# Mutational analysis of a nanobody designed against an Enterococcus Nudix protein

The target is a Nudix hydrolase domain-containing protein from Enterococcus.

Target sequence: MLNKKRVAGTVILTLHDGTKKFLLHKEGDNVKLLTVELSEEQTGLASALQLLKERVHLDVTTIELVELTSGYENNQKVPLFVFEMVEDEWSNQLPSEFHWGNTSSFQHTIQQFKIEGLPYF

Starting nanobody, numbered sequentially rather than by an antibody scheme: QVQLQESGGGLVQSGGSLRLSCAASRNGYRIGHRGWYRQAPGNQRELVASINYLGITEYVDSVKGRFTISRDIAENTVYLQMNSLNPEDTAVYYCKGLRFTLDGPYEYWGKGTQVTVSS

Backbone model:
């Protein structure tokens, strides 16, 4: 049974003091990586950027891709796009379903995603 | 232009240790994935260890428990601690970096550093 393909994304936010935070998605009581269905007309990268722009309300013109890897969700391999940005006006105004988590919270979330460590390319 | 510079190679007796360093130029352009590869005479270049931007590591089986890869993001440097060396570890060790961009990934290689383990 073929499931629809999905891609995952996160953003490493560098605060002005150098501290790192990580974009996480609250879904009910669970904290997860952001995911989006891969459309037939867009690449995984384009889908991830569109999610960040349209649902997370980030200024994607200041965002850089820094890692592409993969993990498993429901026995399906899911690409993970990791971006980096410096805090700005938009990063302080996330919709309520998203938040900036600390390293510990991110580590717990990423462990459940079962990252393989190798780049997707 | 990004440049990777390896250091820390040399001659060591069997059972000894070495620590390799791979520094990127001052503006390493957020090279998130770095790895160590090695090539002995007559062999293909093979992955030894890698670490991605998230800190997730991988090792070839022959070095597990003996080698440790780590990264200092602030200094833009990746290290390979090599313990319990044996003659089979003799090779030129290369640092590789992957920089992801919207146009695709770019690979960067250092010039290599020789590691020689005498019996």
């Amino acid at each position: 049974m073929l499931n629809k393909k999905r891609v995952a994304g996160t953003v490493i936010l560098t605060l002005h003091d150098g501290t790192k935070k990580f974009l996480l998605h609250k879904e009910g009581d669970n904290v997860k990586l952001l995911t989006v269905e891969l459309s037939e007309e867009q690449t995984g990268l384009a889908s991830a950027l569109q999610l960040l722009k349209e649902r997370v309300h980030l200024d994607v013109t200041t965002i850089e891709l820094v890692e592409l890897t993969s993990g498993y969700e429901n026995n399906q391999k899911v690409p993970l796009f990791v971006f980096e940005m410096v805090e700005d006006e938009w990063s302080n105004q996330l919709p309520s379903e998203f938040h900036w988590g600390n390293t510990s919270s991110f580590q717990h979330t990423i462990q459940q995603f079962k990252i393989e460590g190798l780049p997707y390319f | 232009q990004v440049q990777l510079q390896e250091s820390g190679g040399g001659l060591v007796q069997s059972g000894g240790s070495l620590r390799l360093s791979c520094a990127a130029s001052r503006n390493g352009y957020r090279i998130g994935h770095r790895g160590w590869y090695r090539q002995a005479p007559g062999n293909q270049r093979e992955l030894v260890a890698s670490i991605n931007y998230l800190g997730i590591t991988e090792y070839v089986d022959s070095v597990k428990g003996r080698f440790t890869i780590s990264r200092d993001i602030a200094e833009n440097t990746v290290y390979l601690q090599m313990n319990s060396l044996n003659p089979e570890d003799t090779a030129v060790y290369y640092c590789k970096g992957l920089r992801f961009t919207l146009d695709g990934p770019y690979e960067y290689w250092g010039k290599g550093t020789q590691v020689t383990v005498s019996s």

All structures and binding outcomes reported here are computational predictions, and none comes from measurement.

## The CDR loops and the target's 65–68 strand

Round 1 mutates binder Gly32 to Leu, Phe100 to Trp and Leu102 to Phe. Gly32 has no stable contact, Phe100 lies against target residues 65–68, Pro119 and Phe121, and Leu102 meets target Leu45. For this variant, predicted association is strongly disfavored relative to the baseline, here the starting design. No reliable binding mode emerges. Three enlarged side chains may crowd the interface, but their effects cannot be separated.

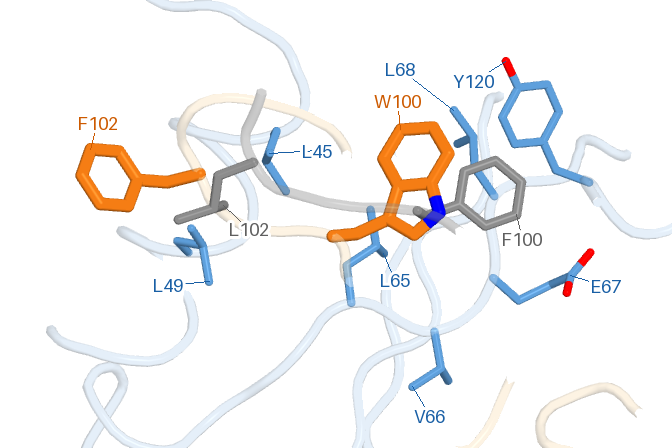
Phe100 to Trp and Leu102 to Phe near target Leu45, Leu49, residues 65–68 and Tyr120, with old side chains gray, new ones orange and target residues blue. Each close-up shows one of several predicted models, with close polar atoms joined by dashes; a bond that most other predictions lack is treated as absent in the text.

Round 2 changes Glu58 to Lys, Phe100 to Asp and Pro105 to Leu. Beside the Phe100 site, Glu58 contacts target Leu118 and Pro105 contacts target Phe121. By the model's reckoning, the variant is a much weaker binder than the baseline. Its placement is uncertain, plausibly because Asp100 brings a negative charge to a largely nonpolar site near target Glu67.

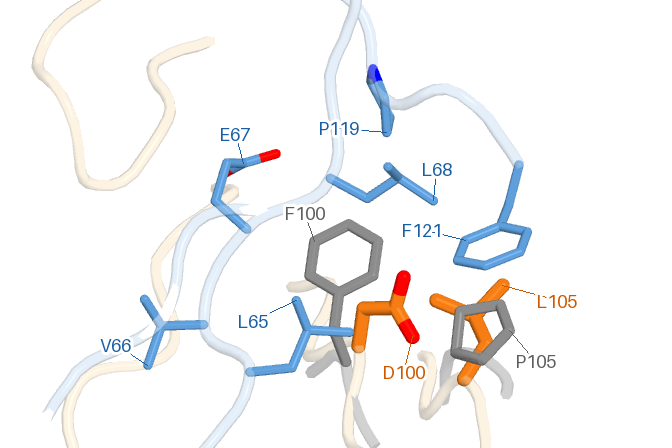
Phe100 to Asp and Pro105 to Leu, overlaid on the earlier pose, with target residues 65–68, Pro119 and Phe121.

Round 3 combines Arg30 to Lys, Gly32 to Glu and Ile56 to Thr. Arg30 forms salt bridges with target Glu64 and Glu84, Gly32 lacks a steady partner, and Ile56 touches target Ile115. The set is likely very detrimental to binding. The model finds no convincing complex; an added acid beside an acidic strand and reduced hydrophobic contact at 56 are possible causes.

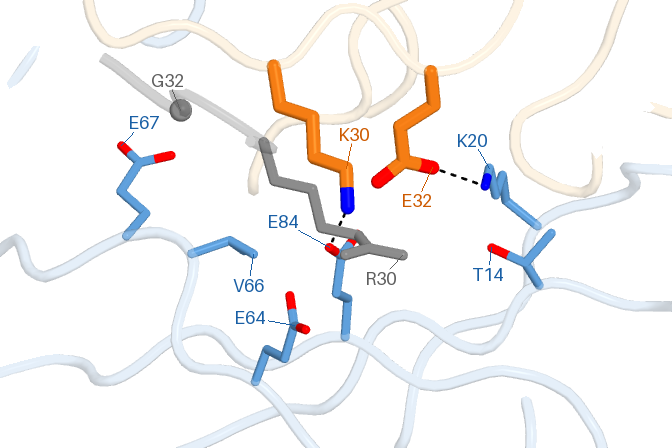
Arg30 to Lys and Gly32 to Glu with target Glu64, Val66, Glu67 and Glu84.

## CDR2 and the target's C-terminal loop

Round 4 introduces His33 to Ile, Ile56 to Asn and Thr101 to Val. The original residues contact target Pro119, Ile115 and, marginally, Leu65, respectively. Predicted association is disfavored relative to the baseline. The binder has no well-defined position, and polar Asn56 may be a poor partner for target Ile115.

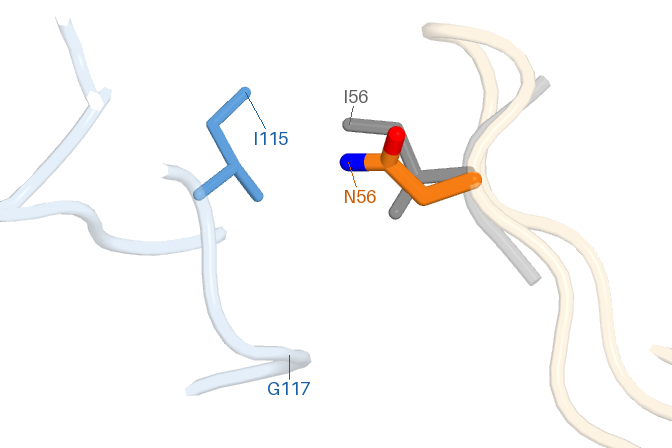
Ile56 to Asn beside target Ile115 and Gly117.

Round 5 mutates His33 to Asp, Ile56 to Phe and Pro105 to Gln, replacing residues that touch target Pro119, Ile115 and Phe121, respectively. The model rates this variant a stronger binder, and it becomes the baseline. Phe56 spreads across target Ile110 and residues 115–119, while Gln105 makes no stable contact and Asp33 sits near the like-charged target Glu67. Broader burial of the aromatic ring may outweigh that repulsion, although no mutation is tested alone.

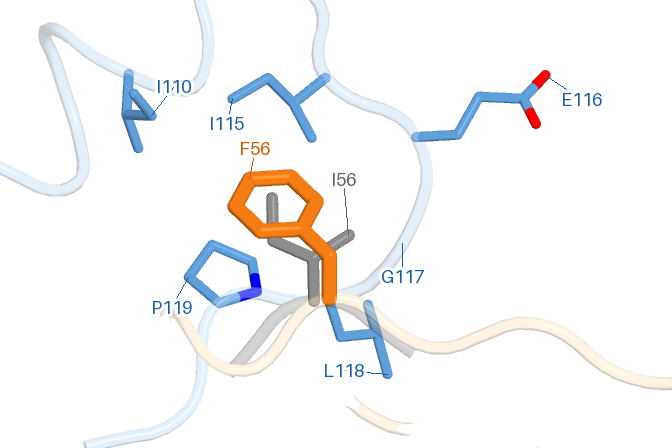
Ile56 to Phe against target Ile110 and residues 115–119.

## CDR3 near target Leu45 and Leu65

Round 6 changes only Thr101 to Leu, where the threonine grazes target Leu65. The mutation is likely very detrimental to binding. No dependable pose remains. So slight a contact does not explain the loss, but Thr101 may help shape the loop that presents binder residues 100 and 102.

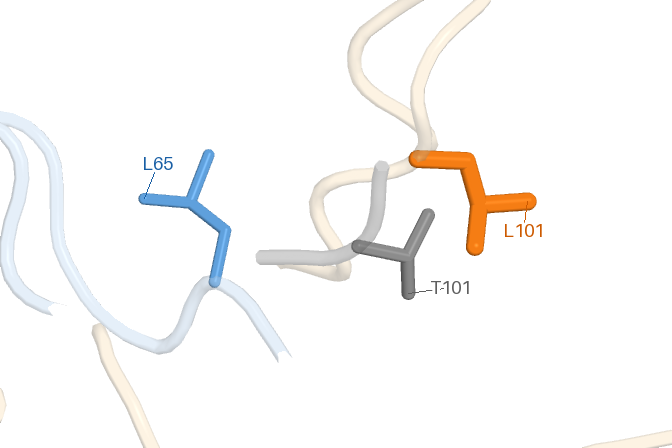
Thr101 to Leu beside target Leu65.

Round 7 combines Leu54 to Ser, Thr101 to Ser and Leu102 to Ile. Leu54 contacts target Val82, Phe106 and Phe121 and shares a backbone hydrogen bond with target Tyr120. Thr101 skims target Leu65, and Leu102 meets target Leu45. Modelled association is strongly disfavored relative to the baseline. The complex is poorly defined, perhaps because serine cannot cover the hydrophobic patch under residue 54.

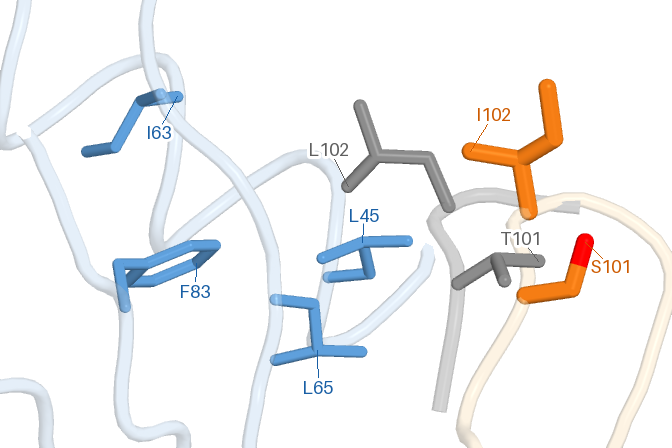
Leu102 to Ile and Thr101 to Ser, overlaid on the earlier pose, with target Leu45, Ile63, Leu65 and Phe83.

## CDR1, CDR3 and the surface around target Glu64

Round 8 tests Arg30 to Lys alone. In the current baseline, the arginine rests against target Glu64 and forms a salt bridge with it. By the model's reckoning, the variant is a stronger binder, and the mutation is retained. Lys30 pairs with target Glu84 and lies against target Val66, while binder Tyr53 gains contact with the same glutamate. The slimmer cation apparently fits better, suggesting that the other mutations caused the loss in round 3.

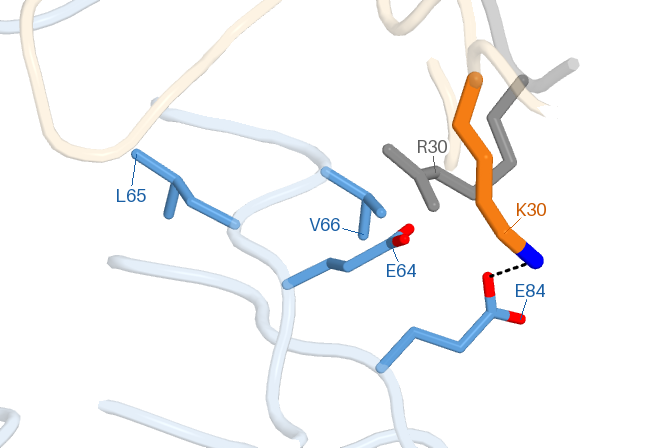
Arg30 to Lys with target Glu64, Leu65, Val66 and Glu84.

Round 9 introduces Arg34 to Met, Leu102 to Phe and Glu107 to Ala. Of the original residues, only Leu102 has a stable partner, target Leu45. The set is likely very beneficial for binding and defines the new baseline. Phe102 occupies a pocket formed by target Leu45, Leu49, Ile63, Glu64, Leu65 and Phe83. Met34 only brushes target Phe121, Ala107 has no steady contact, and binder Tyr37 gains a hydrogen bond to that phenylalanine's backbone. Pocket filling is a plausible explanation, though it is not isolated, and Phe102 was also present in the losing variant of round 1.

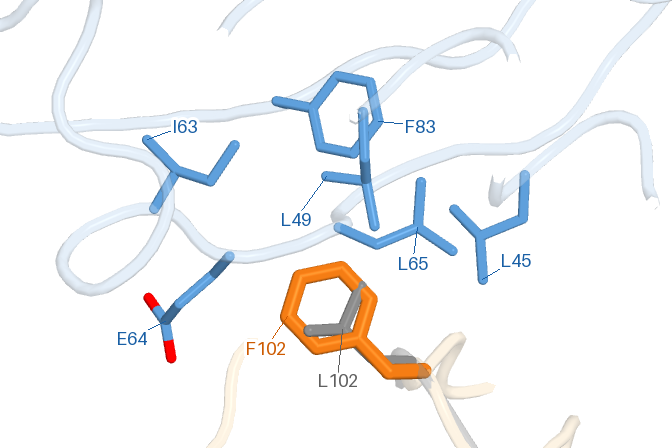
Leu102 to Phe among target Leu45, Leu49, Ile63, Glu64, Leu65 and Phe83.

## The central strand and its flanking contacts

Round 10 mutates Asp33 to Phe, Phe100 to Met and Phe102 to Leu. Asp33 lies by target Glu67, Leu118 and Phe121, Phe100 covers target residues 65–68 and Tyr120, and Phe102 fills its pocket. Predicted association is strongly disfavored relative to the baseline. Leu102 reaches only target Leu45, Met100 loses target Tyr120, and framework residues Tyr37 and Leu47 release target Phe121. New hydrogen bonds, including one between Phe33 and target Glu67, apparently cannot offset the lost packing.

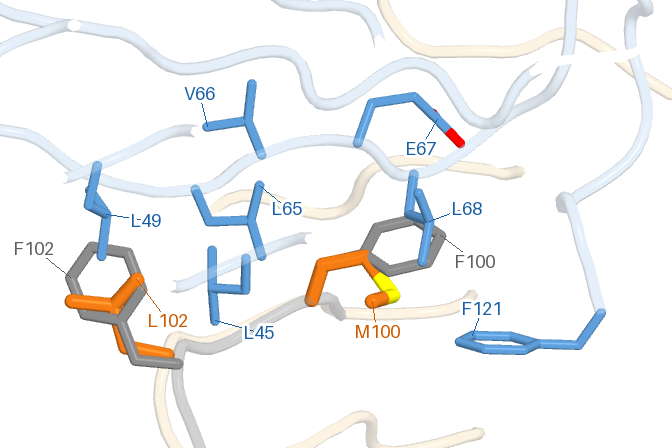
Phe100 to Met and Phe102 to Leu with target Leu45, Leu49, residues 65–68 and Phe121.

Round 11 changes Tyr53 to Ser, Glu58 to Met and Phe100 to Gly. Tyr53 contacts target Ile12 and Val66 and hydrogen-bonds to target Glu67 and Glu84. Glu58 touches target Gly117, and Phe100 lies along the strand. The model makes this a much weaker binder than the baseline. It cannot be placed reliably, probably because two central aromatic rings are removed.

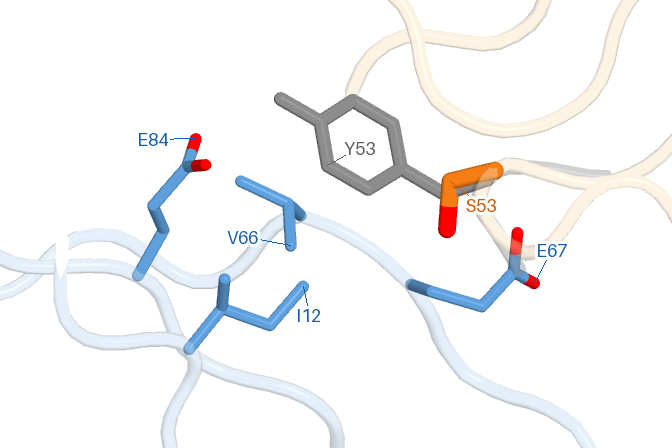
Tyr53 to Ser, overlaid on the earlier pose, with target Ile12, Val66, Glu67 and Glu84.

## The surface around target Leu118 and Phe121

Round 12 combines Asp33 to His, Phe56 to Ile and Leu98 to Ile. Asp33 touches target Leu118 and Phe121, Phe56 target Ile110 and Ile115, and Leu98 target Tyr120 and Phe121. The set is likely detrimental to binding. His33 and Ile98 contact target Pro119, Ile56 misses target Ile110, and the framework again loses target Phe121. The target's tail seems to settle less favorably, despite relief of the repulsion at 33.

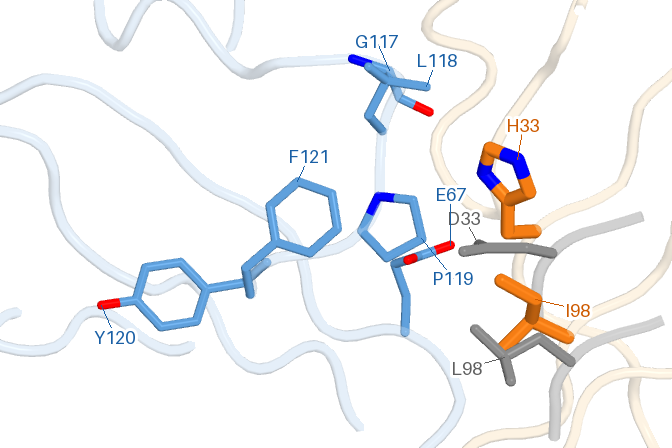
Asp33 to His and Leu98 to Ile with target Glu67 and residues 117–121.

Round 13 introduces Gly32 to Pro, Ser50 to Ala and Glu58 to Lys. Gly32 brushes target Val66 and Glu67, Ser50 touches target Phe121, and Glu58 touches target Gly117. Computed association is disfavored relative to the baseline. Pro32 contacts target Val66, and Ala50 and Lys58 both reach target Leu118. However, binder Lys30 loses target Val66 and its salt bridge to Glu64, possibly because proline reshapes CDR1.

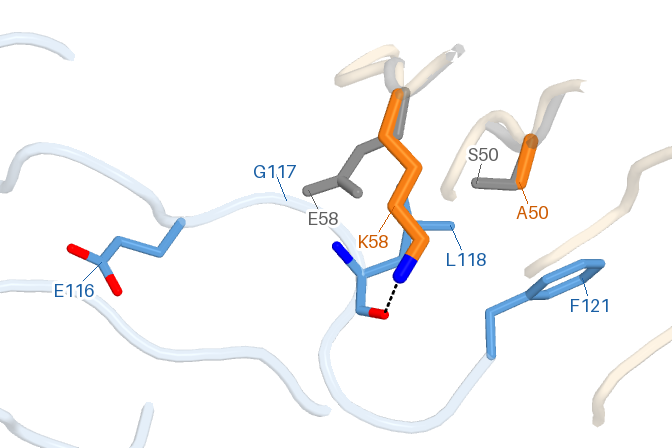
Glu58 to Lys and Ser50 to Ala with target Glu116, Gly117, Leu118 and Phe121.

Round 14 mutates Met34 to Trp, Asn52 to Ser and Phe100 to Trp. Met34 grazes target Phe121, Asn52 contacts target Glu67 and Leu118, and Phe100 spans the strand and target Tyr120. By the model's reckoning, the variant is a much weaker binder. Ser52 loses target Glu67, Trp100 loses target Tyr120, and Trp34 adds only glancing contact. Binder Tyr37 also loses its hydrogen bond, suggesting that the larger rings disturb the fit.

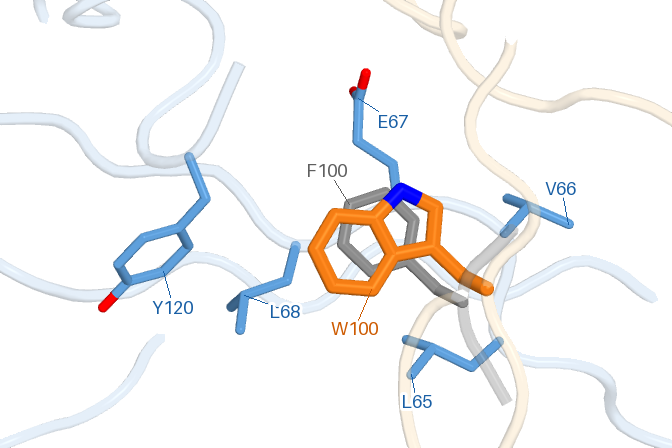
Phe100 to Trp against target residues 65–68 and Tyr120.

## CDR2 and its neighboring loops

Round 15 changes Lys30 to Arg, Leu54 to Ile and Thr101 to Ala. Lys30 now bridges target Glu64 and Glu84, Leu54 contacts target Val82 and Phe106, and Thr101 skims target Leu65. The set is likely detrimental to binding. Ile54 adds target Ile110 and Ala101 keeps the faint contact, but Arg30 loses target Glu64. Arginine may contribute to the decline, consistent with round 8.

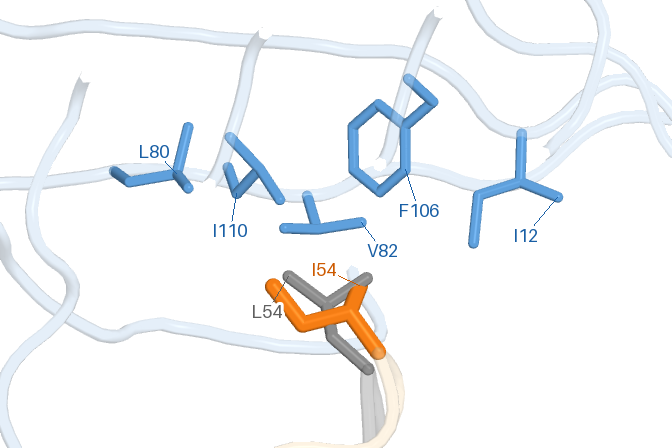
Leu54 to Ile with target Ile12, Leu80, Val82, Phe106 and Ile110.

Round 16 combines Ser50 to Asp, Leu98 to Met and Thr101 to Asn. Ser50 and Leu98 both touch target Phe121, Leu98 also meets target Tyr120, and Thr101 grazes target Leu65. Predicted association is strongly disfavored relative to the baseline. Asp50 and Met98 have no stable contacts, and binder Asp33 and Tyr37 lose interactions with the target's tail. A carboxylate at 50 probably suits the terminal phenylalanine poorly.

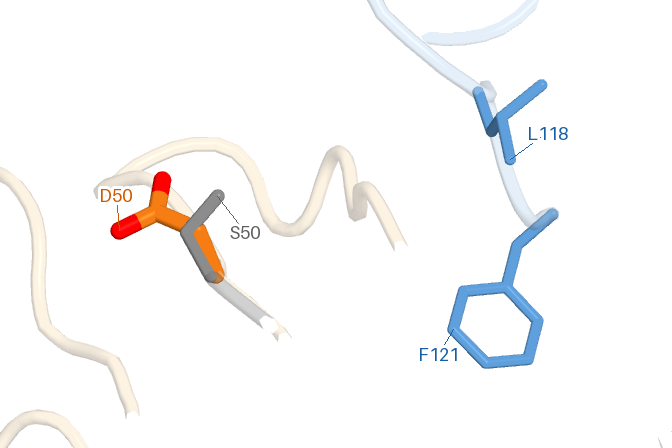
Ser50 to Asp near target Leu118 and Phe121.

Round 17 introduces Asn52 to Tyr, Tyr53 to Trp and Phe100 to Arg. All three original residues contact target Glu67, and Tyr53 also hydrogen-bonds to target Glu84. The model rates the variant a much weaker binder than the baseline. No credible arrangement is found, perhaps reflecting crowding in CDR2 and a charge at the largely nonpolar site of residue 100.

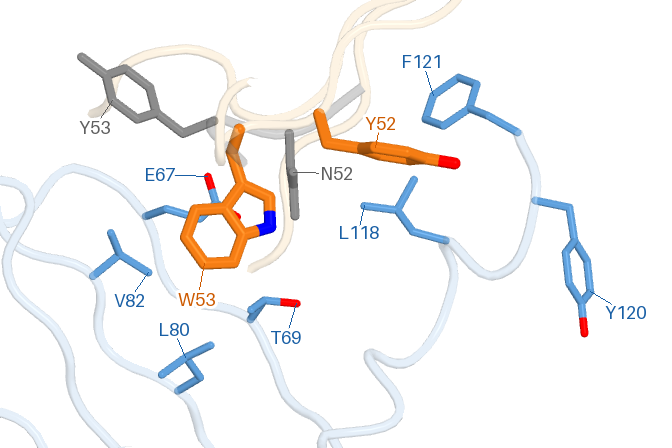
Tyr53 to Trp and Asn52 to Tyr with target Glu67, Thr69, Leu80, Val82, Leu118, Tyr120 and Phe121.

Round 18 mutates Asp33 to Gly, Tyr53 to His and Phe102 to Arg. Asp33 touches target Leu118 and Phe121, Tyr53 spans target Ile12 to Glu84, and Phe102 occupies the pocket by target Leu45. The set is likely very detrimental to binding. Gly33 loses the tail, and His53 keeps its hydrogen bonds but misses target Ile12. Arg102 hydrogen-bonds to the backbone of target Val60 yet packs only against Leu45, so polar contacts seem a poor substitute for hydrophobic burial.

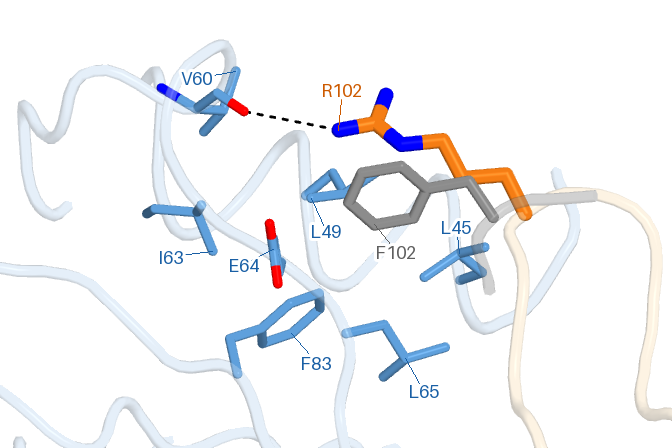
Phe102 to Arg with target Leu45, Leu49, Val60, Ile63, Leu65 and Phe83.

Round 19 changes Asn52 to Asp, Phe56 to Gly and Thr57 to Pro. Asn52 contacts target Glu67 and Leu118, Phe56 covers target Ile110 and Ile115, and Thr57 brushes target Leu118. Modelled association is strongly disfavored relative to the baseline. The binding mode is unresolved; repulsion from target Glu67, loss of the ring and an altered backbone could each contribute.

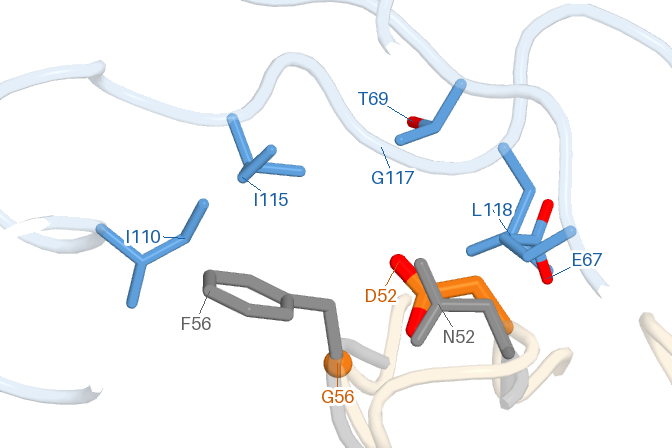
Asn52 to Asp and Phe56 to Gly, overlaid on the earlier pose, with target Glu67, Ile110, Ile115, Gly117 and Leu118.

## The complete interface

The best design is that of round 9, which has a confidently modelled interface and is predicted to bind far better than the start. It carries Arg30 to Lys, His33 to Asp, Arg34 to Met, Ile56 to Phe, Leu102 to Phe, Pro105 to Gln and Glu107 to Ala.

Final sequence: QVQLQESGGGLVQSGGSLRLSCAASRNGYKIGDMGWYRQAPGNQRELVASINYLGFTEYVDSVKGRFTISRDIAENTVYLQMNSLNPEDTAVYYCKGLRFTFDGQYAYWGKGTQVTVSS

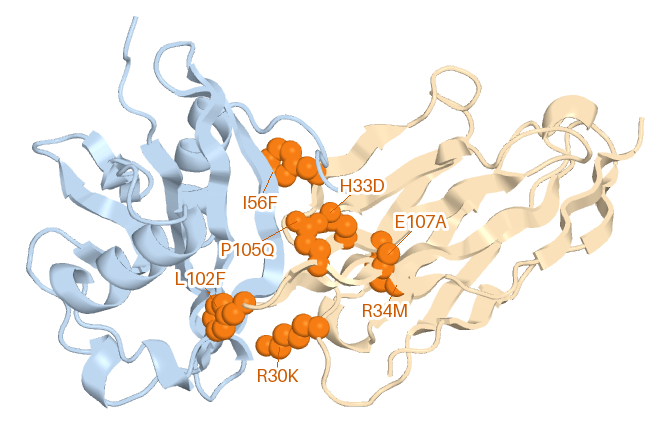
The final complex, with the target pale blue, the binder pale orange and side chains that differ from the start as orange spheres.

The predictions favor aromatic binder residues at four sites: Phe102 in the pocket by target Leu45 and Phe83, Phe100 along target residues 65–68, Tyr53 between target Ile12 and Glu84, and Phe56 over target Ile110 and Ile115. Binder Leu54 covers target Val82 and Phe106, while Tyr37, Leu47, Ser50 and Leu98 surround target Phe121. Lysine is preferred to arginine at 30, facing target Glu64 and Glu84, and Thr101 is best retained despite its minimal contact.

The predictions argue against charges at binder positions 100 and 102, acids at 50 and 52, small or polar residues at 54 and 56, tryptophan at 53 or 100, and changes that dislodge the target's terminal phenylalanine. Only Arg30 to Lys and Thr101 to Leu are tested singly, so the other preferences remain inferences from combined mutations.